What a nanobody needs to bind a symmetrical bis(5'-nucleosyl)-tetraphosphatase

The target is the symmetrical bis(5'-nucleosyl)-tetraphosphatase from Eubacteriales, in a sequence that may be one domain of it: MGTIQIDEKYDKWRHMLKEDIDRKRYLHSIGVSNTAACLAMRFGCDVRKAYVAGLLHDCAKGLDKNELIGTVSRSNMEVTSVERSNPELLHSKAGSVIAREKYDIEDEDILEAIRWHTTGKPEMSLLESIIFVADYIEPNRHDIPHLDSIRQMAFTDIDIAIAMICRNSILYLKRKDRQIDRITYDTYEYYKENSNYVE
The starting binder is a nanobody, numbered here sequentially along its chain: QVQLVESGGGLVQAGGTLKLSCAASGSTLSFNYRAWYRQAPGKQRELVASITSDGDTNYADSVKGRFTISKDNAENTLYLRMNSLKPEDTAVYYCKALLVSDDDIYDYWGQGTQVTVSS

Computed backbone of the complex, before any changes:
Amino acid sequence: MGTIQIDEKYDKWRHMLKEDIDRKRYLHSIGVSNTAACLAMRFGCDVRKAYVAGLLHDCAKGLDKNELIGTVSRSNMEVTSVERSNPELLHSKAGSVIAREKYDIEDEDILEAIRWHTTGKPEMSLLESIIFVADYIEPNRHDIPHLDSIRQMAFTDIDIAIAMICRNSILYLKRKDRQIDRITYDTYEYYKENSNYVE
Amino acid sequence: QVQLVESGGGLVQAGGTLKLSCAASGSTLSFNYRAWYRQAPGKQRELVASITSDGDTNYADSVKGRFTISKDNAENTLYLRMNSLKPEDTAVYYCKALLVSDDDIYDYWGQGTQVTVSS
Repeated sequence: MGTIQIDEKYDKWRHMLKEDIDRKRYLHSIGVSNTAACLAMRFGCDVRKAYVAGLLHDCAKGLDKNELIGTVSRSNMEVTSVERSNPELLHSKAGSVIAREKYDIEDEDILEAIRWHTTGKPEMSLLESIIFVADYIEPNRHDIPHLDSIRQMAFTDIDIAIAMICRNSILYLKRKDRQIDRITYDTYEYYKENSNYVE
Repeated sequence: QVQLVESGGGLVQAGGTLKLSCAASGSTLSFNYRAWYRQAPGKQRELVASITSDGDTNYADSVKGRFTISKDNAENTLYLRMNSLKPEDTAVYYCKALLVSDDDIYDYWGQGTQVTVSS
């Protein structure tokens, strides 16, 4: 698939996405797409995959709770007890299904990056790491503690940036008295222990 | 001052069972996340199992179906029940706890307990 063909498909996907999610999330998705491309250029990941994964990472955000559960249930992916109690946590899993089914994405690397973008996981691929980080740092983000430092670290050592993001996310959810997915803790621990991260 | 102290390690034959314990002393803190890690000689420390305060668990693929992480009602003791032990499970096992406050995440590590599985 050449650059011209990717540009045409990207425009088609962008138009579809604009109809599928609200304007704020659409603009965020554009931000993530471009930020992920820049991170891919920085770290030597496939730029085209980063563009697409970033664009489509939130494509299931227009679905209601029943649609989220239904979408994930028709796949092979598990719905955890936390997710069953909080179906809004399913948008990343549902996003990989919608990207495959509605947006005709067949590339498993892209689908996995979409699937894991909210919590991360231990030992993420470079593409998965890029989408996780781009989602957090894209230019439309504001009022996030340490955002400038995290943005700089994202382009320096992406594994340290992942640990920083996980820490911020855990503290944010704690302050909001919201349930924290066990996988977010596992991601934080992995990247804290396996990078040069110093708190 | 919080201290995590592991016990229950030892020498066991392949196929055997051990139960590790990790007691938290110095406070009745309610930890948000606890885990067992292990480190074999010359290898990186790896996550074995984790559990949240709500009881949600996760396991490394290498131990799924053989190991069970749990905690008591007082939430001061963490357990790892290890069944069907293999020589590859030989390692120092470490207890880990996280306490999440509004402003910081506090790490606590135990000293480790040796598990040796002979063929």
Every structure, contact and outcome below, whether a gain, a loss or no change, is a computed estimate and not a laboratory measurement.

Step 1 starts from the design above, the first incumbent. Due to Asp56Asn, Val100Ile and Asp102Asn, the interaction is predicted to be undermined, so the incumbent stays. Asp56, in CDR2, hydrogen-bonds to the target's Ser81 and packs against its Arg182; Asn56 keeps only slight contact there. In CDR3, Asp102 loses both its packing on target Arg175 and the hydrogen bond its backbone makes to that residue. Ile100 keeps Val100's contacts with target Ile170 and Lys174 and adds Tyr185. The likely reason for the loss is the weakened hold on the two arginines, though the three replacements cannot be separated.

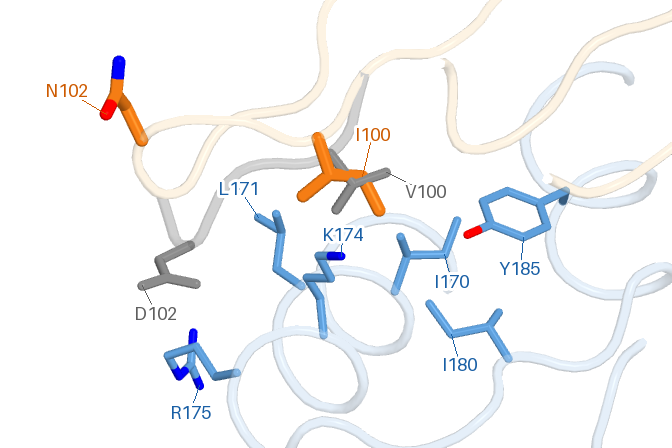
Close-up of Val100Ile and Asp102Asn, with the old side chains in gray, the new ones in orange and target residues including Ile170, Lys174, Arg175 and Tyr185 in blue. In every panel, a dashed line is a polar contact in that particular model; the discussion ignores those that don't recur across predictions.

Step 2, entry Ser50Asn with Val100Asp; predicted effect: strongly unfavorable for binding. The incumbent stays. Ser50, in CDR2, hydrogen-bonds to the target's Asp186, while Val100 sits against Ile170 and Lys174. The variant's predicted placement on the target is too uncertain for its new contacts to be read. One plausible cause is that Asp100 brings a charge to a spot where valine meets the greasy side chain of Ile170, but Ser50Asn may contribute too.

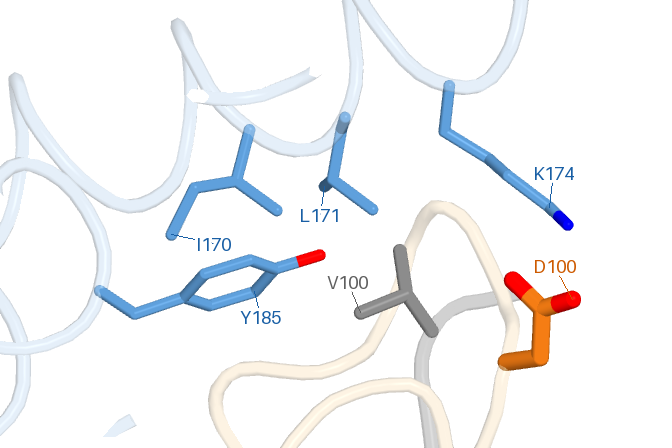
Close-up of Val100Asp, with the variant laid onto the earlier design's pose, near target residues Ile170, Leu171, Lys174 and Tyr185.

Step 3: carrying Ser50Lys, Lys96Asn and Val100Met, the binder is predicted to bind far worse than the incumbent, which is kept. Lys96, in CDR3, forms salt bridges with the target's Glu189 and Glu193. Asparagine has no charge with which to replace them, and this may be part of the trouble. Again the model finds no dependable arrangement of the complex, so the shares of Lys50, Asn96 and Met100 stay unknown.

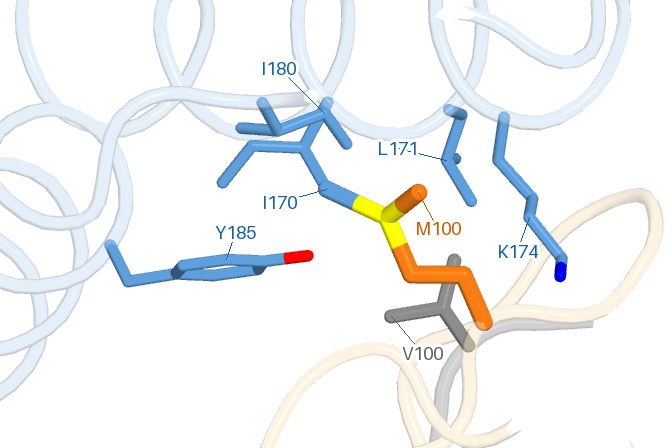
Close-up of Val100Met beside target residues Ile170, Leu171, Lys174, Ile180 and Tyr185.

Step 4 scores the variant with Asp56Asn, Ser101Lys and Asp107Leu; the predicted verdict is detrimental, and the incumbent stays. Asp107, late in CDR3, has a salt bridge with the target's Lys192 but also lies near the like-charged Glu189, Glu193 and Glu199. Leu107 packs on Tyr188 and Lys192 instead. Asn56 still packs on Arg182 but loses the hydrogen bond to Ser81, and Lys101 finds no steady partner. Nearby, Leu98 and Val100 give up packing on Glu189 and Ile170. Leucine cannot pair with a lysine's charge, which may explain part of the loss.

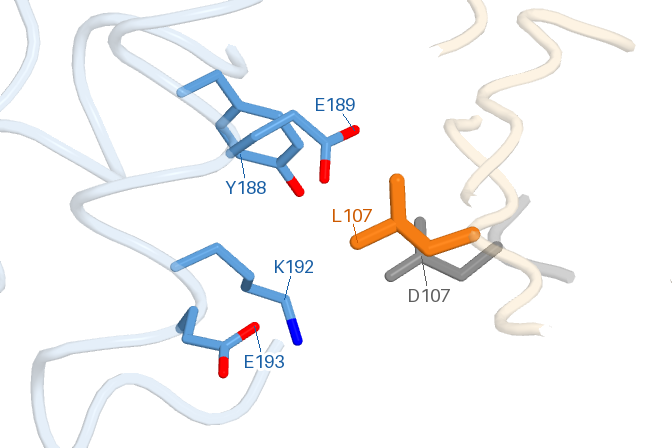
Close-up of Asp107Leu with target residues Tyr188, Glu189, Lys192 and Glu193.

Step 5: the entry for Asp104Asn lists its predicted effect on binding as favorable, and the variant becomes the incumbent. Asp104, in CDR3, makes a salt bridge with the target's Arg167 while sitting close to the negative Glu199. Asn104 keeps a hydrogen bond to Arg167 without the charge. As this is the only replacement, the predicted gain belongs to it; relief from repulsion by Glu199 is a reasonable inference.

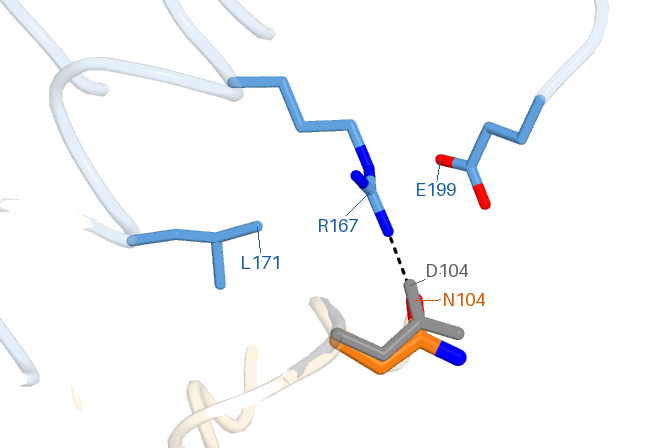
Close-up of Asp104Asn with target residues Arg167, Leu171 and Glu199.

Step 6: due to Asp102Leu and Asp107Glu, the interaction is predicted to be reinforced, and the pair is carried forward. Leu102 keeps the backbone hydrogen bond to the target's Arg175 and adds side-chain packing on it. Glu107 keeps the salt bridge with Lys192, and also the nearness to Glu189 and Glu193. Elsewhere, Tyr37 gains a hydrogen bond to Glu189, and Lys96 now packs on that residue. The added contact around Arg175 and Glu189 probably helps, but neither replacement can claim the gain alone.

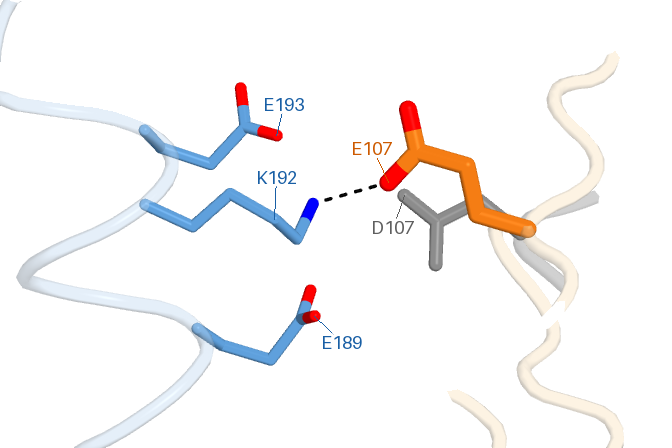
Close-up of Asp107Glu with target residues Glu189, Lys192 and Glu193.

Step 7, entry Asn32Leu with Thr57Gln and Ser101Val; predicted effect: strongly unfavorable for binding. The incumbent stays. In CDR1, Leu32 actually gains contact: it packs on the target's Ile170 and Lys174 as well as Tyr185, and its backbone hydrogen-bonds to Tyr185. In CDR2, however, Gln57 loses the backbone hydrogen bond that Thr57 makes to Arg182. Val101 has no steady contact. The hydrogen bonds of Tyr37 to Glu189 and Ser50 to Asp186 vanish too. The likely lesson is that extra greasy contact does not make up for several lost polar ones.

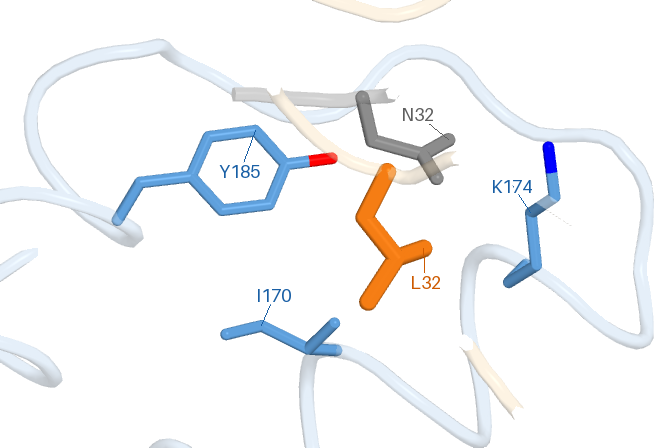
Close-up of Asn32Leu with target residues Ile170, Lys174 and Tyr185.

Step 8: carrying Asn32Gln, Thr57Ser and Ile105Leu, the binder is predicted to bind worse than the incumbent, which is kept. Gln32 still packs on the target's Tyr185, and Leu105, in CDR3, touches the same Arg167, Ile170, Leu171 and Tyr188 as Ile105 does. Ser57 loses the backbone hydrogen bond to Arg182, and Val100 loses its packing on Tyr185. Asp103 gains a salt bridge with Arg175. The lost hold on Arg182 may matter most, but the contacts do not settle it.

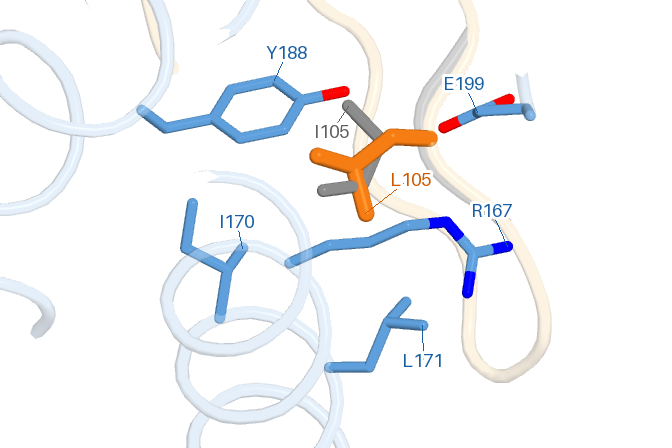
Close-up of Ile105Leu with target residues Arg167, Ile170, Leu171, Tyr188 and Glu199.

Step 9 scores the variant with Ser101Thr, Leu102Asn and Ile105Phe; the predicted verdict is strongly detrimental, and the incumbent stays. All three residues are in CDR3, and all three keep their listed partners: Thr101 lies loosely by the target's Leu171 and Lys174, Asn102 holds Arg175, and Phe105 covers the same four residues as Ile105. The losses are nearby, where Leu98 no longer packs on Glu189 nor Val100 on Tyr185. The bulkier phenylalanine may disturb its neighbors, yet the contacts do not account for so large a drop.

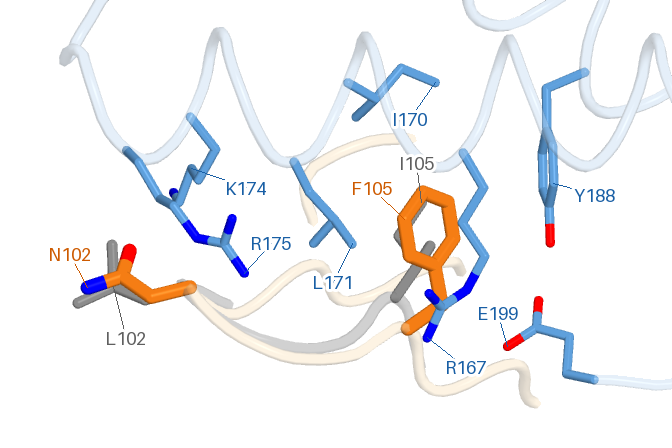
Close-up of Ile105Phe and Leu102Asn with target residues including Arg167, Ile170, Leu171, Arg175 and Tyr188.

Step 10: the entry for Asp56Glu and Lys96Asn lists their predicted effect on binding as strongly unfavorable, so the incumbent stays. Asp56 now has a salt bridge with the target's Arg182. Glu56 keeps it, hydrogen-bonds to Ser81 and packs on Val82. Asn96, by contrast, loses the salt bridges to Glu189 and Glu193 and hardly touches Glu189. Tyr37 also loses its hydrogen bond to Glu189. The missing positive charge at position 96 is the more likely cause, though the pair is not separated.

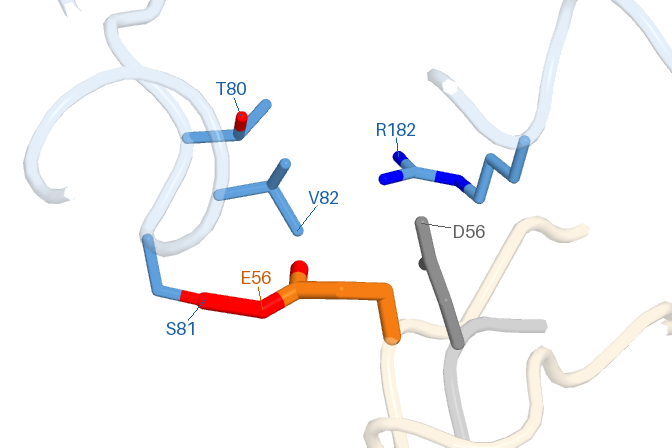
Close-up of Asp56Glu with target residues Thr80, Ser81, Val82 and Arg182.

Step 11: due to Thr52Ala, Leu98Asn and Asp103Asn, the interaction is predicted to be badly undermined, and the incumbent stays. Leu98, in CDR3, packs on the target's Tyr188 and Glu189; Asn98 exchanges that for a hydrogen bond to Glu189. Ala52, in CDR2, gives up most of Thr52's packing on Arg182 and Tyr185, while Asn103 gains a hydrogen bond to Arg175. Lys96 loses its salt bridge with Glu193, and Tyr37 its hydrogen bond to Glu189. Losing a greasy side chain beside Tyr188 is a plausible cause, but three replacements share the result.

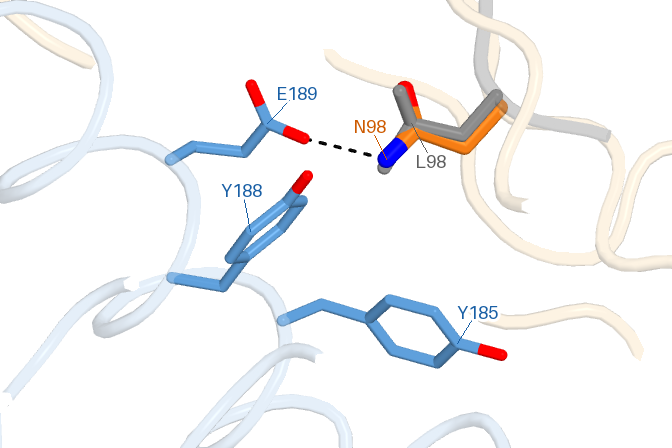
Close-up of Leu98Asn with target residues Tyr185, Tyr188 and Glu189.

Step 12, entry Arg34Gln with Thr52Ala and Asp103Glu; predicted effect: favorable for binding. This variant becomes the incumbent. Residue 34, in CDR1, has no steady target contact before or after. Ala52 packs on the target's Arg182 but no longer on Tyr185, and Glu103 stays loosely near Arg167 and Leu171. Asp54, in CDR2, gains a hydrogen bond to Ser81. That bond may help, but the contacts explain little of the gain. Thr52Ala, also present in step 11, is evidently not ruinous in itself.

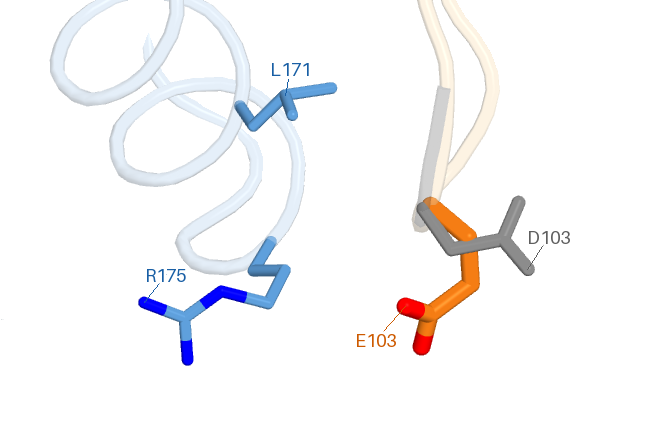
Close-up of Asp103Glu with target residues Leu171 and Arg175.

Step 13: carrying Leu98Glu, the binder is predicted to bind far worse than the incumbent, which is kept. Leu98 packs on the target's Tyr188 and Glu189, whereas Glu98 loses that packing and sets a negative charge beside Glu189. Hydrogen bonds from Tyr37 to Glu189 and from Asp54 to Ser81 disappear, though Asn58 gains one to Asp186. With a single replacement, the predicted loss is its own, and repulsion between like charges is the natural inference.

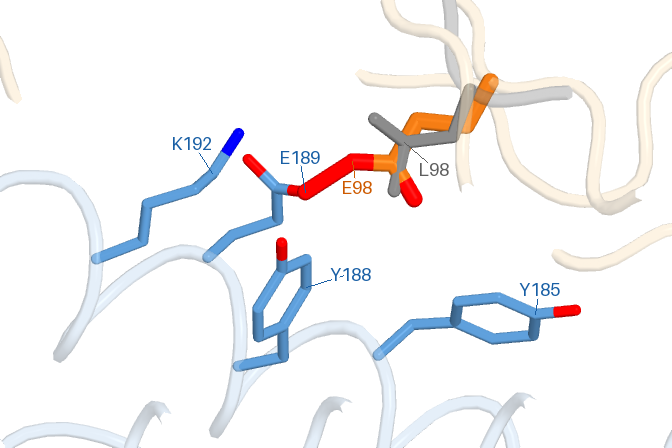
Close-up of Leu98Glu with target residues Tyr185, Tyr188, Glu189 and Lys192.

Step 14 scores the variant with Lys96Tyr and Leu98Tyr; the predicted verdict is strongly detrimental, and the incumbent stays. Tyrosine at 96 cannot supply the positive charge that Lys96 offers to the target's Glu189 and Glu193, which may be one cause. At 98, a larger aromatic ring takes the place of leucine. The modelled complex is too unsure to show what either tyrosine touches.

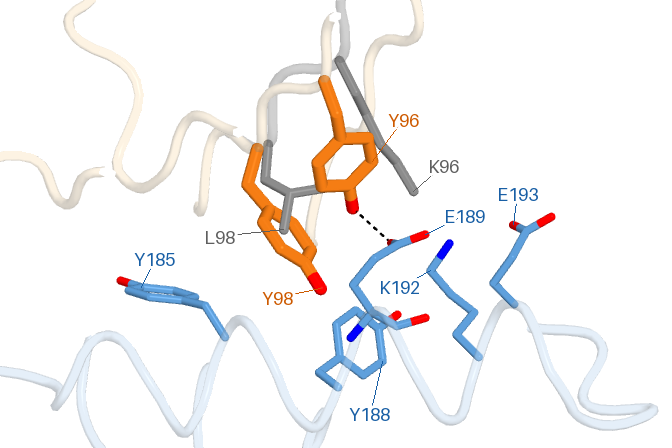
Close-up of Leu98Tyr and Lys96Tyr with target residues Tyr185, Tyr188, Glu189, Lys192 and Glu193.

Step 15: the entry for Val100Ser, Leu102Ser and Asn104Ser lists their predicted effect on binding as unfavorable, so the incumbent stays. Ser100 loses packing on the target's Ile170 but hydrogen-bonds to Tyr185. Ser102 still packs on Arg175 but not on Lys174, and Ser104 loses the hydrogen bond to Arg167. Ile105 also drops its contact with Leu171. Small polar serines cover less greasy surface, which probably weakens this stretch of CDR3 as a whole.

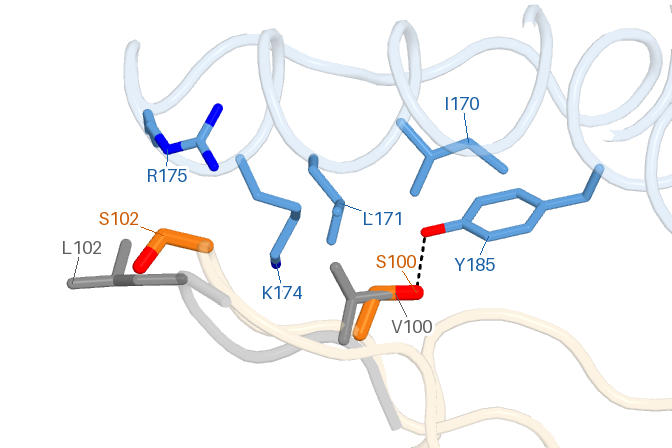
Close-up of Val100Ser and Leu102Ser with target residues Ile170, Leu171, Lys174, Arg175 and Tyr185.

Step 16: due to Ser30Pro, Asn58Gly and Ser101Thr, the interaction is predicted to be reinforced, and this variant becomes the incumbent. Pro30, in CDR1, touches nothing on the target, just as Ser30 does. Gly58, in CDR2, largely gives up Asn58's packing on Arg182, and Thr101 keeps the same loose contacts as Ser101. Ser50 gains a hydrogen bond to Arg182. That may be part of the gain, but the contacts do not show which replacement matters.

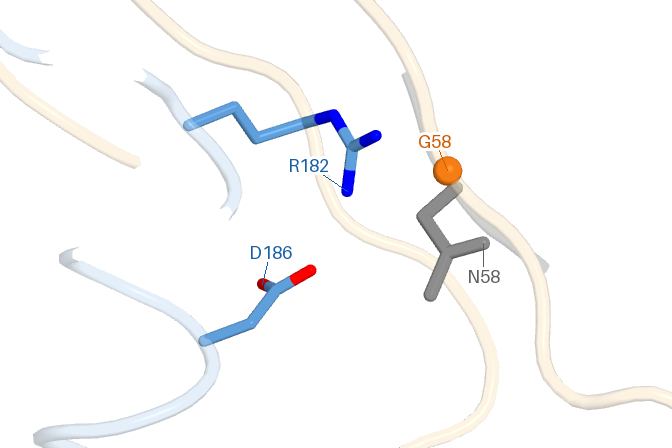
Close-up of Asn58Gly with target residues Arg182 and Asp186.

Step 17, entry Tyr33His with Asp56Gly and Lys96Arg; predicted effect: unfavorable for binding. The incumbent stays. His33, in CDR1, keeps the hydrogen bond to the target's Asp186 but loses packing on Glu189. Gly56 has no side chain to form Asp56's salt bridge with Arg182. Arg96 keeps its salt bridge with Glu189 but loses the one with Glu193. The lost charge pairs are the likely reason, with the blame shared.

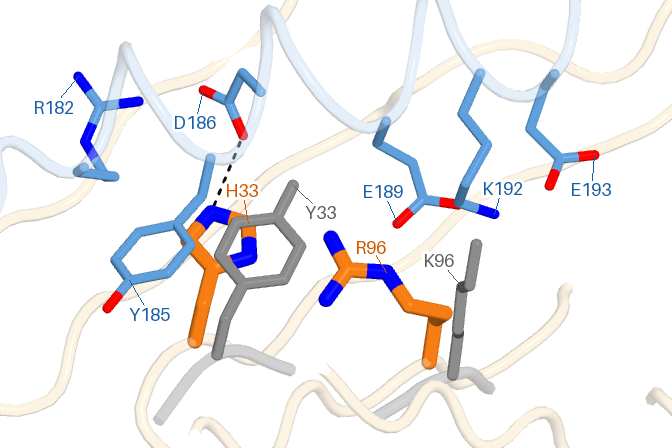
Close-up of Tyr33His and Lys96Arg with target residues including Arg182, Tyr185, Asp186, Glu189 and Glu193.

Step 18: carrying Ser50Thr, Asp56Glu and Gly58Asn, the binder is predicted to bind worse than the incumbent, which is kept. Thr50 loses Ser50's hydrogen bonds to the target's Arg182 and Asp186. Glu56 packs on Arg182 but no longer forms a salt bridge with it, while Asn58 regains packing there. Thr57 loses its backbone hydrogen bond to Arg182 as well. The thinner polar network around Arg182 probably explains the result, without singling out one replacement.

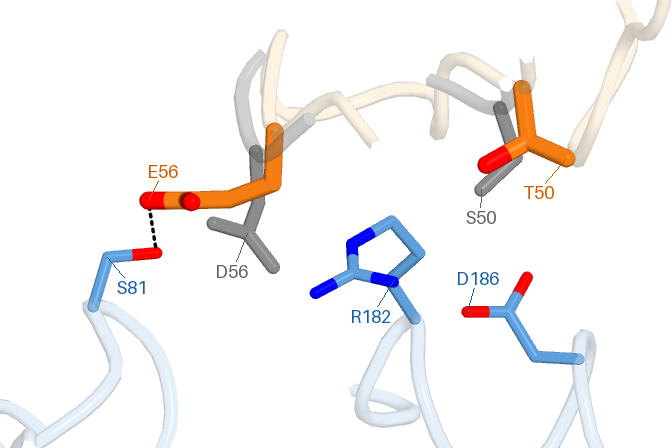
Close-up of Asp56Glu and Ser50Thr with target residues Ser81, Arg182 and Asp186.

The overall best is therefore the design from step 16, predicted to bind far better than the starting one: QVQLVESGGGLVQAGGTLKLSCAASGSTLPFNYQAWYRQAPGKQRELVASIASDGDTGYADSVKGRFTISKDNAENTLYLRMNSLKPEDTAVYYCKALLVTLENIYEYWGQGTQVTVSS

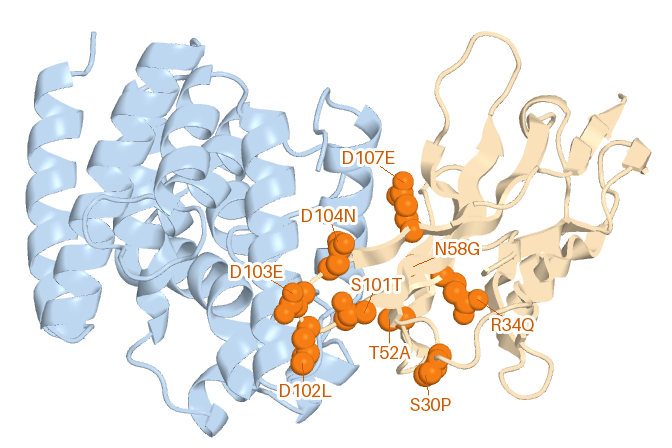
The whole final complex, with the target in pale blue, the binder in pale orange and the side chains that differ from the start as orange spheres.

What does this target want from a binder? The predictions favor matching its charges. Position 96 wants lysine, facing Glu189 and Glu193: asparagine, tyrosine and arginine all appear only in losing variants, though always with other replacements. Position 56 favors aspartate beside Arg182; asparagine, glycine and even glutamate fare worse, again in company. Position 107 favors an acid that can pair with Lys192, and glutamate belongs to a winning pair. At 104, asparagine is the clearest gain, holding Arg167 without a negative charge near Glu199.

Between these charges, the CDR3 loop wants greasy side chains of the right size. Leucine at 98 is the firmest case, since glutamate alone is predicted to be very harmful there. Valine at 100, leucine at 102 and isoleucine at 105 are also favored, but every alternative to them is tested in combination.

In CDR1 and CDR2, the predictions favor keeping Tyr33, Ser50 and Thr57, which hold Asp186 and Arg182; their replacements lose, though never alone. Alanine at 52 and glycine at 58 are acceptable in winning combinations. What to avoid is a negative charge near Glu189, the loss of positive charge at 96, and bulk or greasiness added at the expense of the polar contacts.